Designing a minibinder for the Ecp2 effector domain-containing protein of Chaetomiaceae

Target sequence: MRSAAVLLFAAFTGSAFSAPSQVARNEGYVIPDLGDGVFTASFGEHGLVNVTRISDIDYDAVPGVSARDGLAPRALPISRFGCYRASQNHNDWEIVRANFKNMCNQGVRIPGHGIRYAVSGVQVAFGCSWGGENACSGGEYDEFLAFINGNCGGWNGGWVDMDNWKKQYGMEQRGEAICGRSISWG

Starting binder: MPYVEIEKLPLGPNGEPRYLFVLFDDDDRELVRARVSEAQMRRLIAIVMDGEGTHARLEPILRAQA

Structure prediction before any mutation:
């Protein structure tokens, strides 16, 4: 694919003054090839460590209803977000969405300096923390998905950072890096 | 596959929302970085996600920031 080289103001305005990209924080982590499942892992120096299967994928899962799924969602305190332009697999998307939401609704938390993710087929649904242990909920995850579908176009995938919570939610293709921290960590 | 990242900035002098719009190419190279209004942000994202004629469609919006 050919990059659209926009030689406008961005080439001239900013990147030369910033060495923050040397922190290499956009790269994130690529999940290991351990088959479909729901996993937890910690961030290590050279990738994910302590990768542990929490459960198998329930391919018949429907998004569970938590006490909060039917309530008015609270606004996520989104600090930044990203969009991908790639059309995601819809079927795998719904499978990982359901499995990730159900994990959150059962009270399973995101580990500190780590990740929880559901992977099935070509899709990954995930939550990351660069702080301490973090809560998640199915309602928060669906608010995240509504936000990125509304801002990035449906089924394109993306992520949101919530700096006050030191947390990221995302939806991405298997094999791509996730839990990255972009824009020079803002 | 180009992608977009947006950061919320402190409000402007009149309380208006402001954003940092950043566009990356397939190699994670930064192509565009601009401070934009909310309306400009939405137009820029829409242009990138549409994919057609991106160069010509972004330029007028980005020039408005100069």
């Amino acid at each position: 694919m050919r990059s659209a080289a926009v030689l406008l103001f961005a080439a001239f305005t900013g990147s030369a003054f910033s060495a923050p990209s040397q922190v290499a924080r956009n790269e994130g982590y690529v999940i290991p090839d351990l088959g479909d499942g729901v996993f937890t892992a910690s961030f290590g120096e050279h990738g994910l460590v302590n990768v542990t299967r929490i459960s198998d994928i329930d391919y018949d899962a429907v998004p569970g209803v938590s006490a909060r799924d039917g309530l008015a969602p609270r606004a996520l305190p989104i600090s930044r977000f990203g969009c991908y332009r790639a059309s995601q697999n819809h079927n795998d998307w719904e499978i990982v969405r359901a499995n990730f939401k159900n994990m959150c609704n059962q009270g399973v938390r995101i580990p500190g300096h780590g990740i929880r993710y559901a992977v099935s087929g070509v899709q990954v649904a995930f939550g990351c923390s660069w702080g301490g242990e973090n809560a998640c909920s199915g309602g928060e995850y669906d608010e995240f998905l509504a936000f990125i579908n509304g801002n990035c176009g449906g089924w394109n995938g993306g992520w949101v950072d919530m700096d006050n919570w030191k947390k990221q939610y995302g939806m991405e293709q298997r094999g791509e890096a996730i839990c990255g921290r972009s824009i020079s960590w803002g | 596959m180009p992608y977009v990242e947006i950061e919320k900035l402190p409000l402007g002098p009149n309380g208006e929302p402001r954003y940092l719009f950043v566009l990356f190419d397939d190699d994670d190279r930064e192509l565009v970085r601009a401070r934009v209004s909310e309306a400009q942000m939405r137009r820029l994202i829409a242009i990138v996600m549409d994919g057609e004629g991106t160069h010509a469609r972004l330029e007028p919006i980005l020039r408005a920031q100069a």

All structures and binding effects described here are computed, not measured.

Is the M1→Y/D50→A candidate predicted to bind less well than the reference, for now the starting binder?

Result: No, better, and it becomes the reference. The binder's M1 lay against target A86, whereas Y1 reaches Y84, R85, A86, Q173 and E176 and hydrogen-bonds to E172. Helix residue D50 only grazed target R85, and A50 has no lasting contact. The binder repositions, and its P2 gains a backbone hydrogen bond with R85. Tyrosine's broad ring and hydroxyl plausibly help, but neither swap is tested alone.

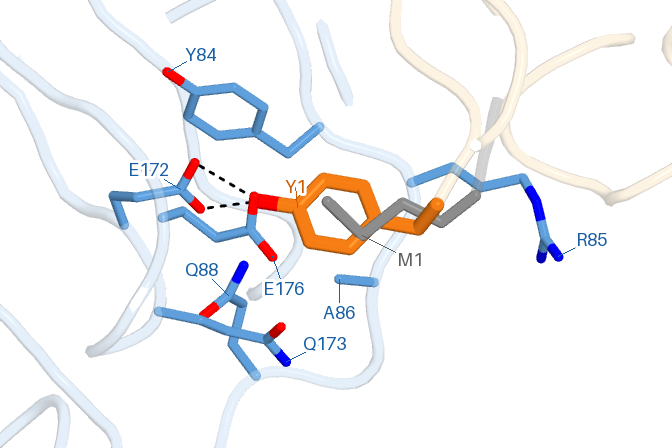
M1→Y near target Y84, R85, A86 and E172, with the old side chain gray, the new one orange and target residues blue. Here and below, any dashes link polar atoms that lie close in one sampled model; only those that persist from model to model count as bonds in the text.

Is L20→I modelled as worse at binding than the reference?

Result: No, they are comparable, and L20 stays. Neither isomer holds a contact with the target from this spot in the binder's second strand. The binder moves, losing the P2 backbone bond and the contact between its M49 and target C152, at no evident net cost.

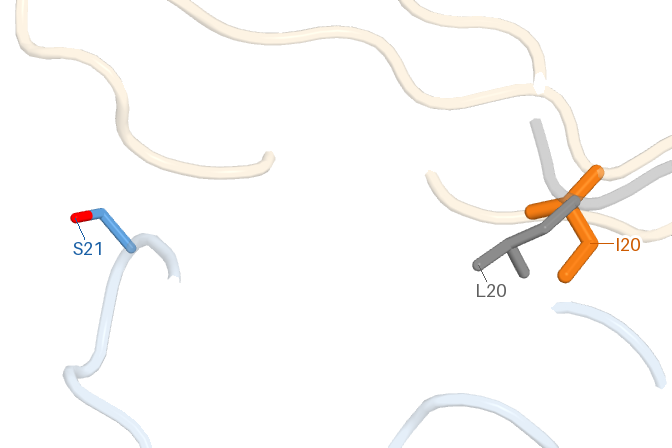
L20→I with target S21.

Compared with the reference, does A34→F improve predicted binding?

Result: No, it declines sharply, and the swap is dropped. A34, in the binder's third strand, has no persistent target contact, and the candidate cannot be placed reliably. The large ring may disturb the binder's own fold, though the contacts cannot show this.

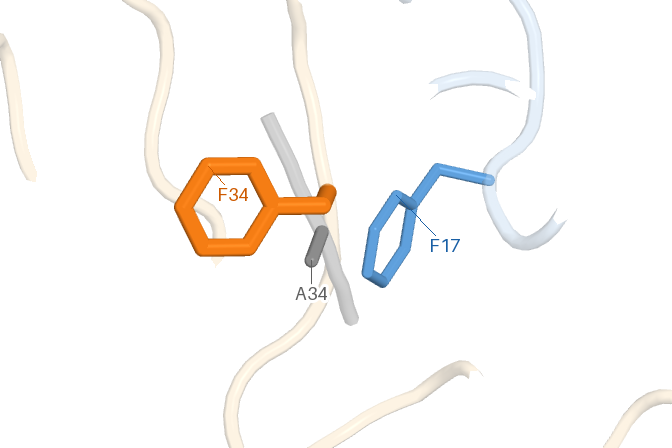
A34→F laid onto the earlier design's pose, with target F17.

Is any binding penalty predicted from P2→E?

Result: None; it is a bonus, and this candidate becomes the reference. In the binder's N-terminal loop, E2 keeps proline's backbone hydrogen bond with target R85. The binder resettles, and its Y1 loses contact with target Y84, R85 and A86. These changes do not explain the gain, although a negative charge beside an arginine could be favorable.

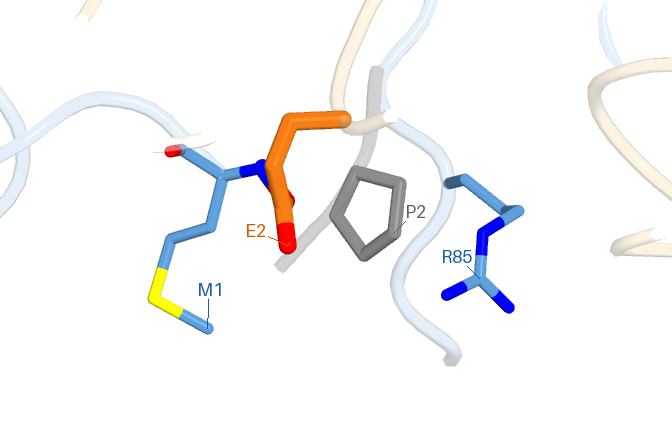
P2→E with target M1 and R85.

Might E2→F be expected to bind the target more poorly?

Result: Yes, poorer binding is expected, so E2 remains. F2 merely brushes target R85 and loses the backbone bond, although the binder's Y1 regains R85 in the altered arrangement. An uncharged ring seems a poor substitute for glutamate beside this arginine.

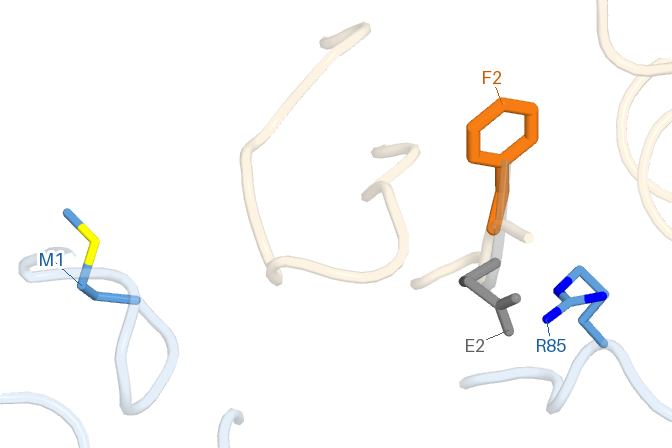
E2→F with target M1 and R85.

How does E2→D/I6→R alter modelled recognition of the target?

Result: Recognition worsens greatly, and both swaps are discarded. In the reference, E2 bonds to the target's R85 backbone, while I6, in the binder's first strand, both bonds to the backbone of target F81 and rests against that residue. The candidate has no trustworthy placement. Aspartate shortens one side chain and arginine puts charge beside an aromatic ring; either could be responsible.

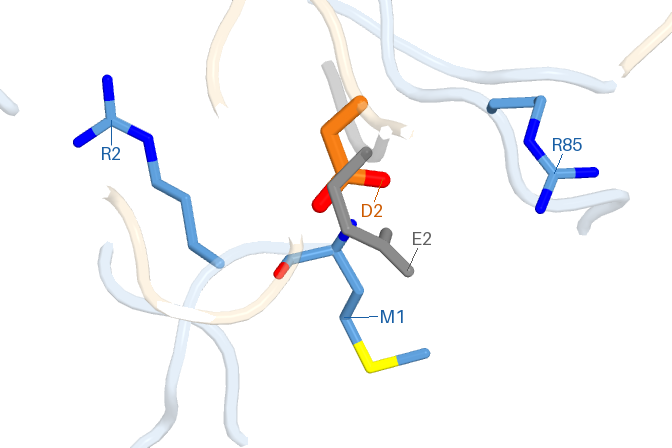
E2→D laid onto the earlier design's pose, with target M1, R2 and R85.

Is E7→W predicted to bind less well than the reference?

Result: Yes, less well, and E7 is kept. This first-strand glutamate lies along target R80 and forms a salt bridge with it. Tryptophan touches R80, S182 and S184 but cannot pair charges. As the binder moves, its E5 gains a hydrogen bond to target S182 and its E2 loses the backbone bond. The wider contact apparently fails to repay those losses.

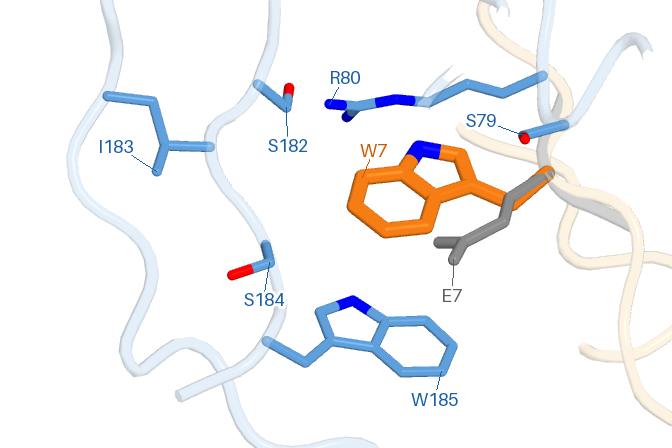
E7→W with target R80, S182 and S184, the old binder laid onto the new pose.

Is V4→F computed to be worse at binding?

Result: Yes, worse, so V4 stays. Both residues join the binder's first strand to target C83 through a backbone hydrogen bond, and F4 also presses against C83. In the adjusted complex, binder Y1 reaches target R85 and binder M49 reaches target N156. Added contacts do not explain a decline; perhaps the ring crowds the paired strands.

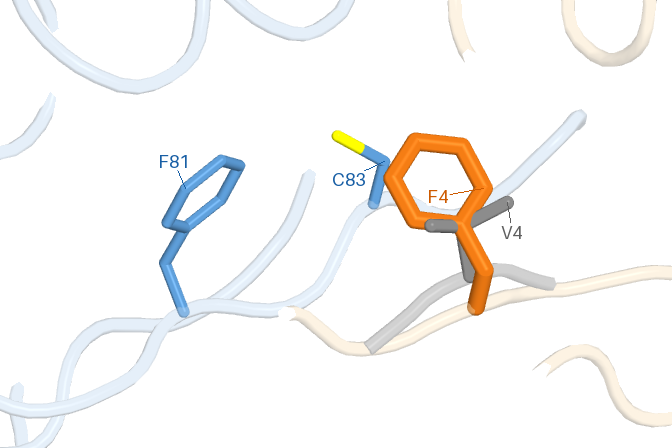
V4→F with target F81 and C83.

Does I6→T improve predicted binding over the reference?

Result: No, it declines, and I6 is retained. T6 preserves the backbone bond and side-chain contact with target F81 and adds a hydrogen bond to its backbone. The binder shifts, returning its Y1 to target Y84, R85 and A86. Even so, a smaller, polar side chain probably covers the aromatic ring less well than isoleucine.

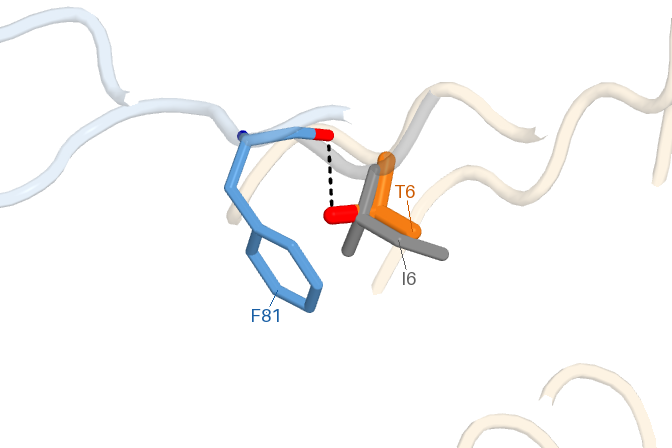
I6→T with target F81.

Does L23→Y carry a predicted binding penalty?

Result: None; it brings a gain and becomes the reference. Neither residue maintains a target contact from this position in the binder's second strand. The binder does reposition, bringing its Y1 back against target Y84, R85 and A86. The benefit is presumably indirect, but that same recovery accompanied I6→T, so it is not a full explanation.

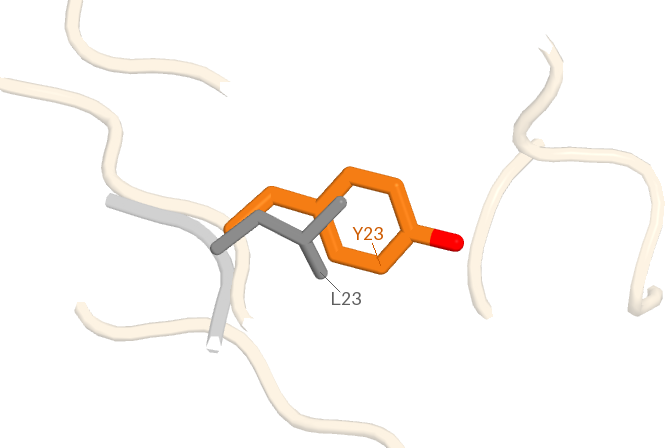
L23→Y, with no target residue close enough to draw.

Might V4→W/G51→Q be expected to bind more poorly?

Result: Yes, much more poorly, and neither swap is adopted. W4 keeps valine's backbone bond and contact with target C83 and extends to R85. In a binder loop, Q51 leans on R85, which glycine only skimmed. Binder Y3 gains a contact with target R2, and binder V48 a backbone bond to R85. However, the binder's helix loses its M41 and I45 contacts with target F81 and its M49 contact with C83. Bulk at position 4 may pry the helix away, consistent with V4→F, though Q51 could contribute.

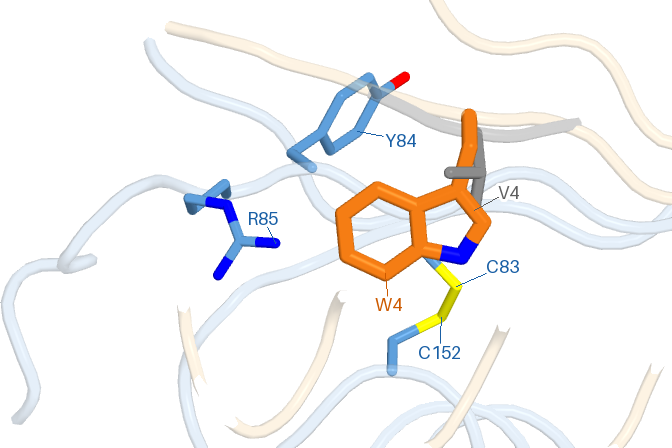
V4→W with target C83, Y84, R85 and C152.

How does Y1→M/E2→R change predicted recognition?

Result: Recognition worsens, and the reference stands. With the binder reseated, its M1 still covers target Y84, R85 and A86 but lacks tyrosine's hydrogen bond to E172. In the current reference, E2 lies against target R85 and forms a salt bridge with it; the binder's new R2 keeps only the backbone bond. Both losses could matter, as could repulsion between the arginines.

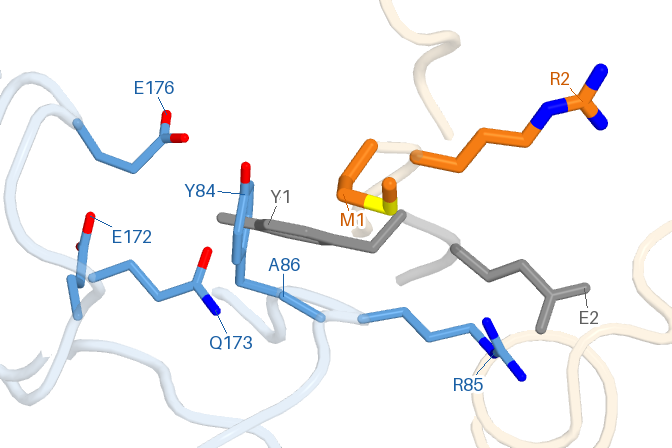
Y1→M/E2→R with target Y84, R85, A86 and E172.

Is E2→K modelled to bind less well than the reference?

Result: Yes, less well, so E2 remains. Lysine hardly reaches target R85, giving up glutamate's salt bridge and backbone bond. Binder Y1 also loses R85 and its bond to target E172, and binder M49 loses its backbone bond to R85. This lone charge reversal supports the inference that an acid at position 2 helps organize the neighboring contacts.

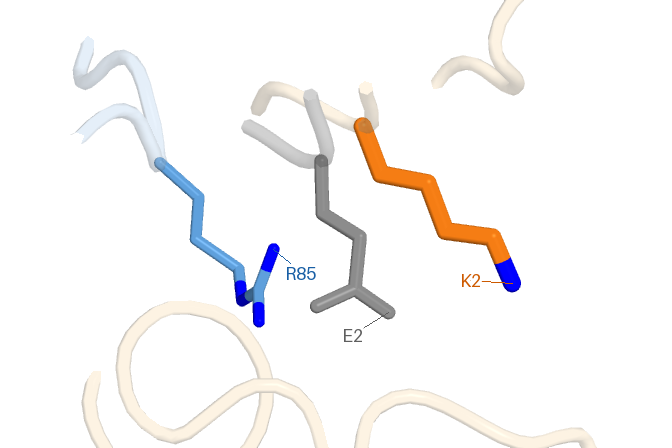
E2→K with target R85.

Is Y1→Q/M49→V predicted to be worse at binding?

Result: Yes, far worse, and both swaps are dropped. Q1 touches target Y84 and hydrogen-bonds to the A86 backbone, but loses R85 and E172. From the binder's helix, M49 nestles against target C83, Y84, R85 and C152, with a backbone bond to R85. In the displaced binder, V49 only skims these and N156. Valine looks too short, although its share of the decline cannot be separated from glutamine's.

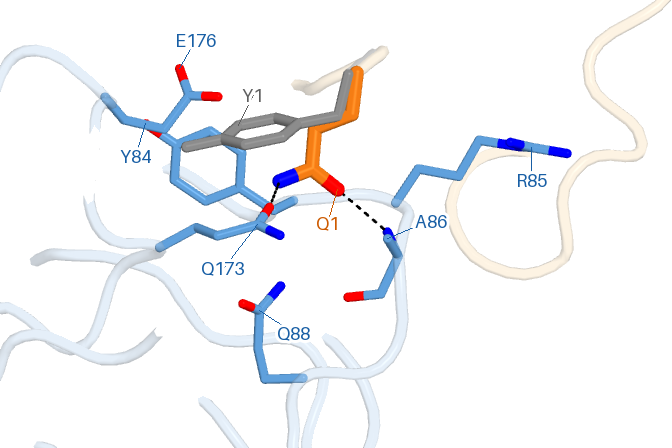
Y1→Q with target Y84, R85 and A86, the old binder laid onto the new pose.

Set against the reference, does E5→T improve computed binding?

Result: No, binding is on a par, and E5 stays. In the binder's first strand, threonine keeps the contact with target W159 but loses the hydrogen bond to S182. The binder moves, its Y1 gaining target Q173 and its M49 losing the backbone bond to R85. Neither the charge nor the S182 bond appears essential here.

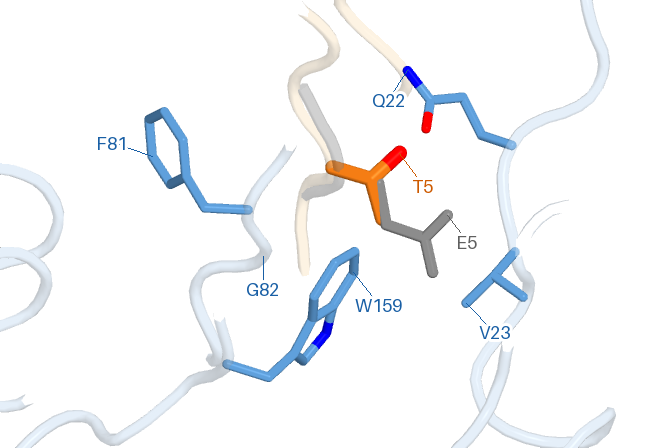
E5→T with target F81, G82 and W159, the old binder laid onto the new pose.

Is there a predicted binding penalty from G51→D?

Result: Yes, a penalty, so G51 is kept. Aspartate, like glycine, only grazes target R85 and forms no salt bridge. Binder K8 gains a contact with target I78, while binder M49 loses its backbone bond to R85. That bond also vanished with E5→T at no clear cost, so the contacts leave the decline unexplained. This loop may need glycine's flexibility.

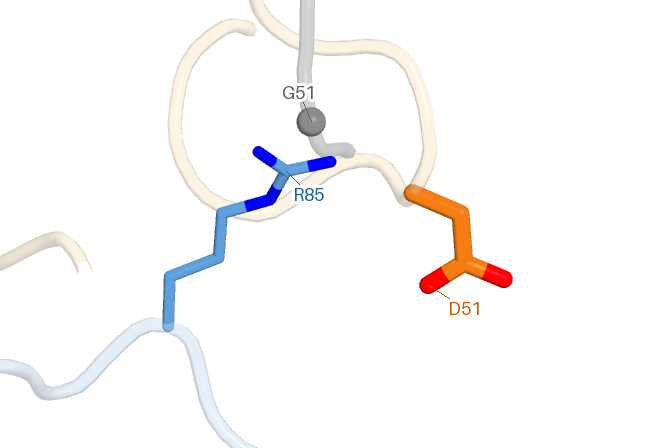
G51→D with target R85, the old binder laid onto the new pose.

Might R33→M/M49→L be expected to bind more poorly?

Result: Yes, poorer binding is expected, and the reference is unchanged. In the binder's third strand, R33 brushes target I183, while M33 has no lasting contact. L49 keeps target C83, R85 and C152 but loses Y84 and the backbone bond to R85; binder Y1 gains target Q173. Unbranched methionine may fit this site better than leucine, though the swap at 33 could also matter.

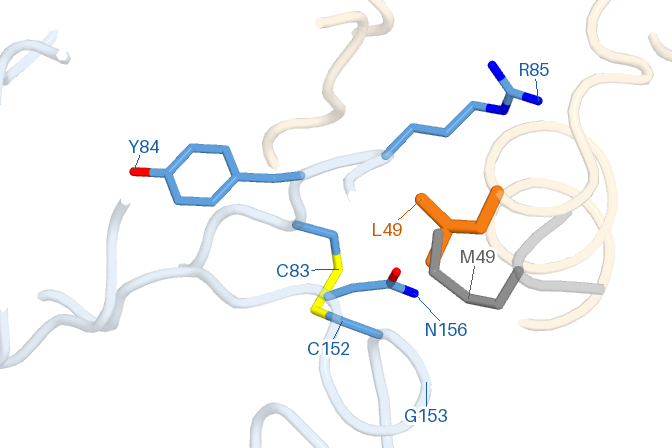
M49→L with target C83, Y84, R85 and C152.

The best design overall carries M1→Y/P2→E/L23→Y/D50→A. It is predicted to bind far better than the starting binder, with a confidently modelled interface.

Final binder: YEYVEIEKLPLGPNGEPRYLFVYFDDDDRELVRARVSEAQMRRLIAIVMAGEGTHARLEPILRAQA

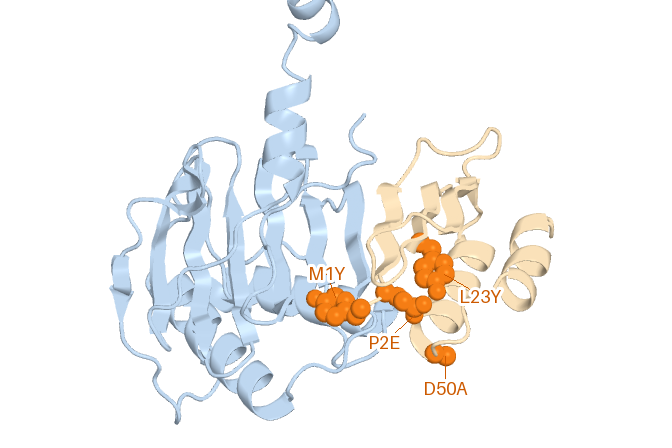
The whole final complex, with the target pale blue, the binder pale orange and side chains that differ from the start as orange spheres.

The predictions favor a binder that pairs along the target's strand, with backbone hydrogen bonds from binder positions 2, 4, 6 and 8 to target R85, C83, F81 and S79. Glutamates at 2 and 7 complement target R85 and R80. Tyrosine at 1 covers target Y84 to A86 and bonds to E172, with binder Y3 also against Y84. Position 4 suits a compact valine and position 6 a nonpolar isoleucine, while 5 accepts glutamate or threonine beside target W159.

Beyond that strand, the favored binder sets its M41 and I45 against target F81, its F24 against target I183, and a long, flexible M49 against target C83 to R85 and C152. Tyrosine at 23 and glycine at 51 are preferred for less certain reasons. The predictions argue against lysine or phenylalanine at 2, large rings at 4, 7 or 34, threonine at 6 and aspartate at 51. Branched replacements at 49 also fared worse, though only alongside other swaps.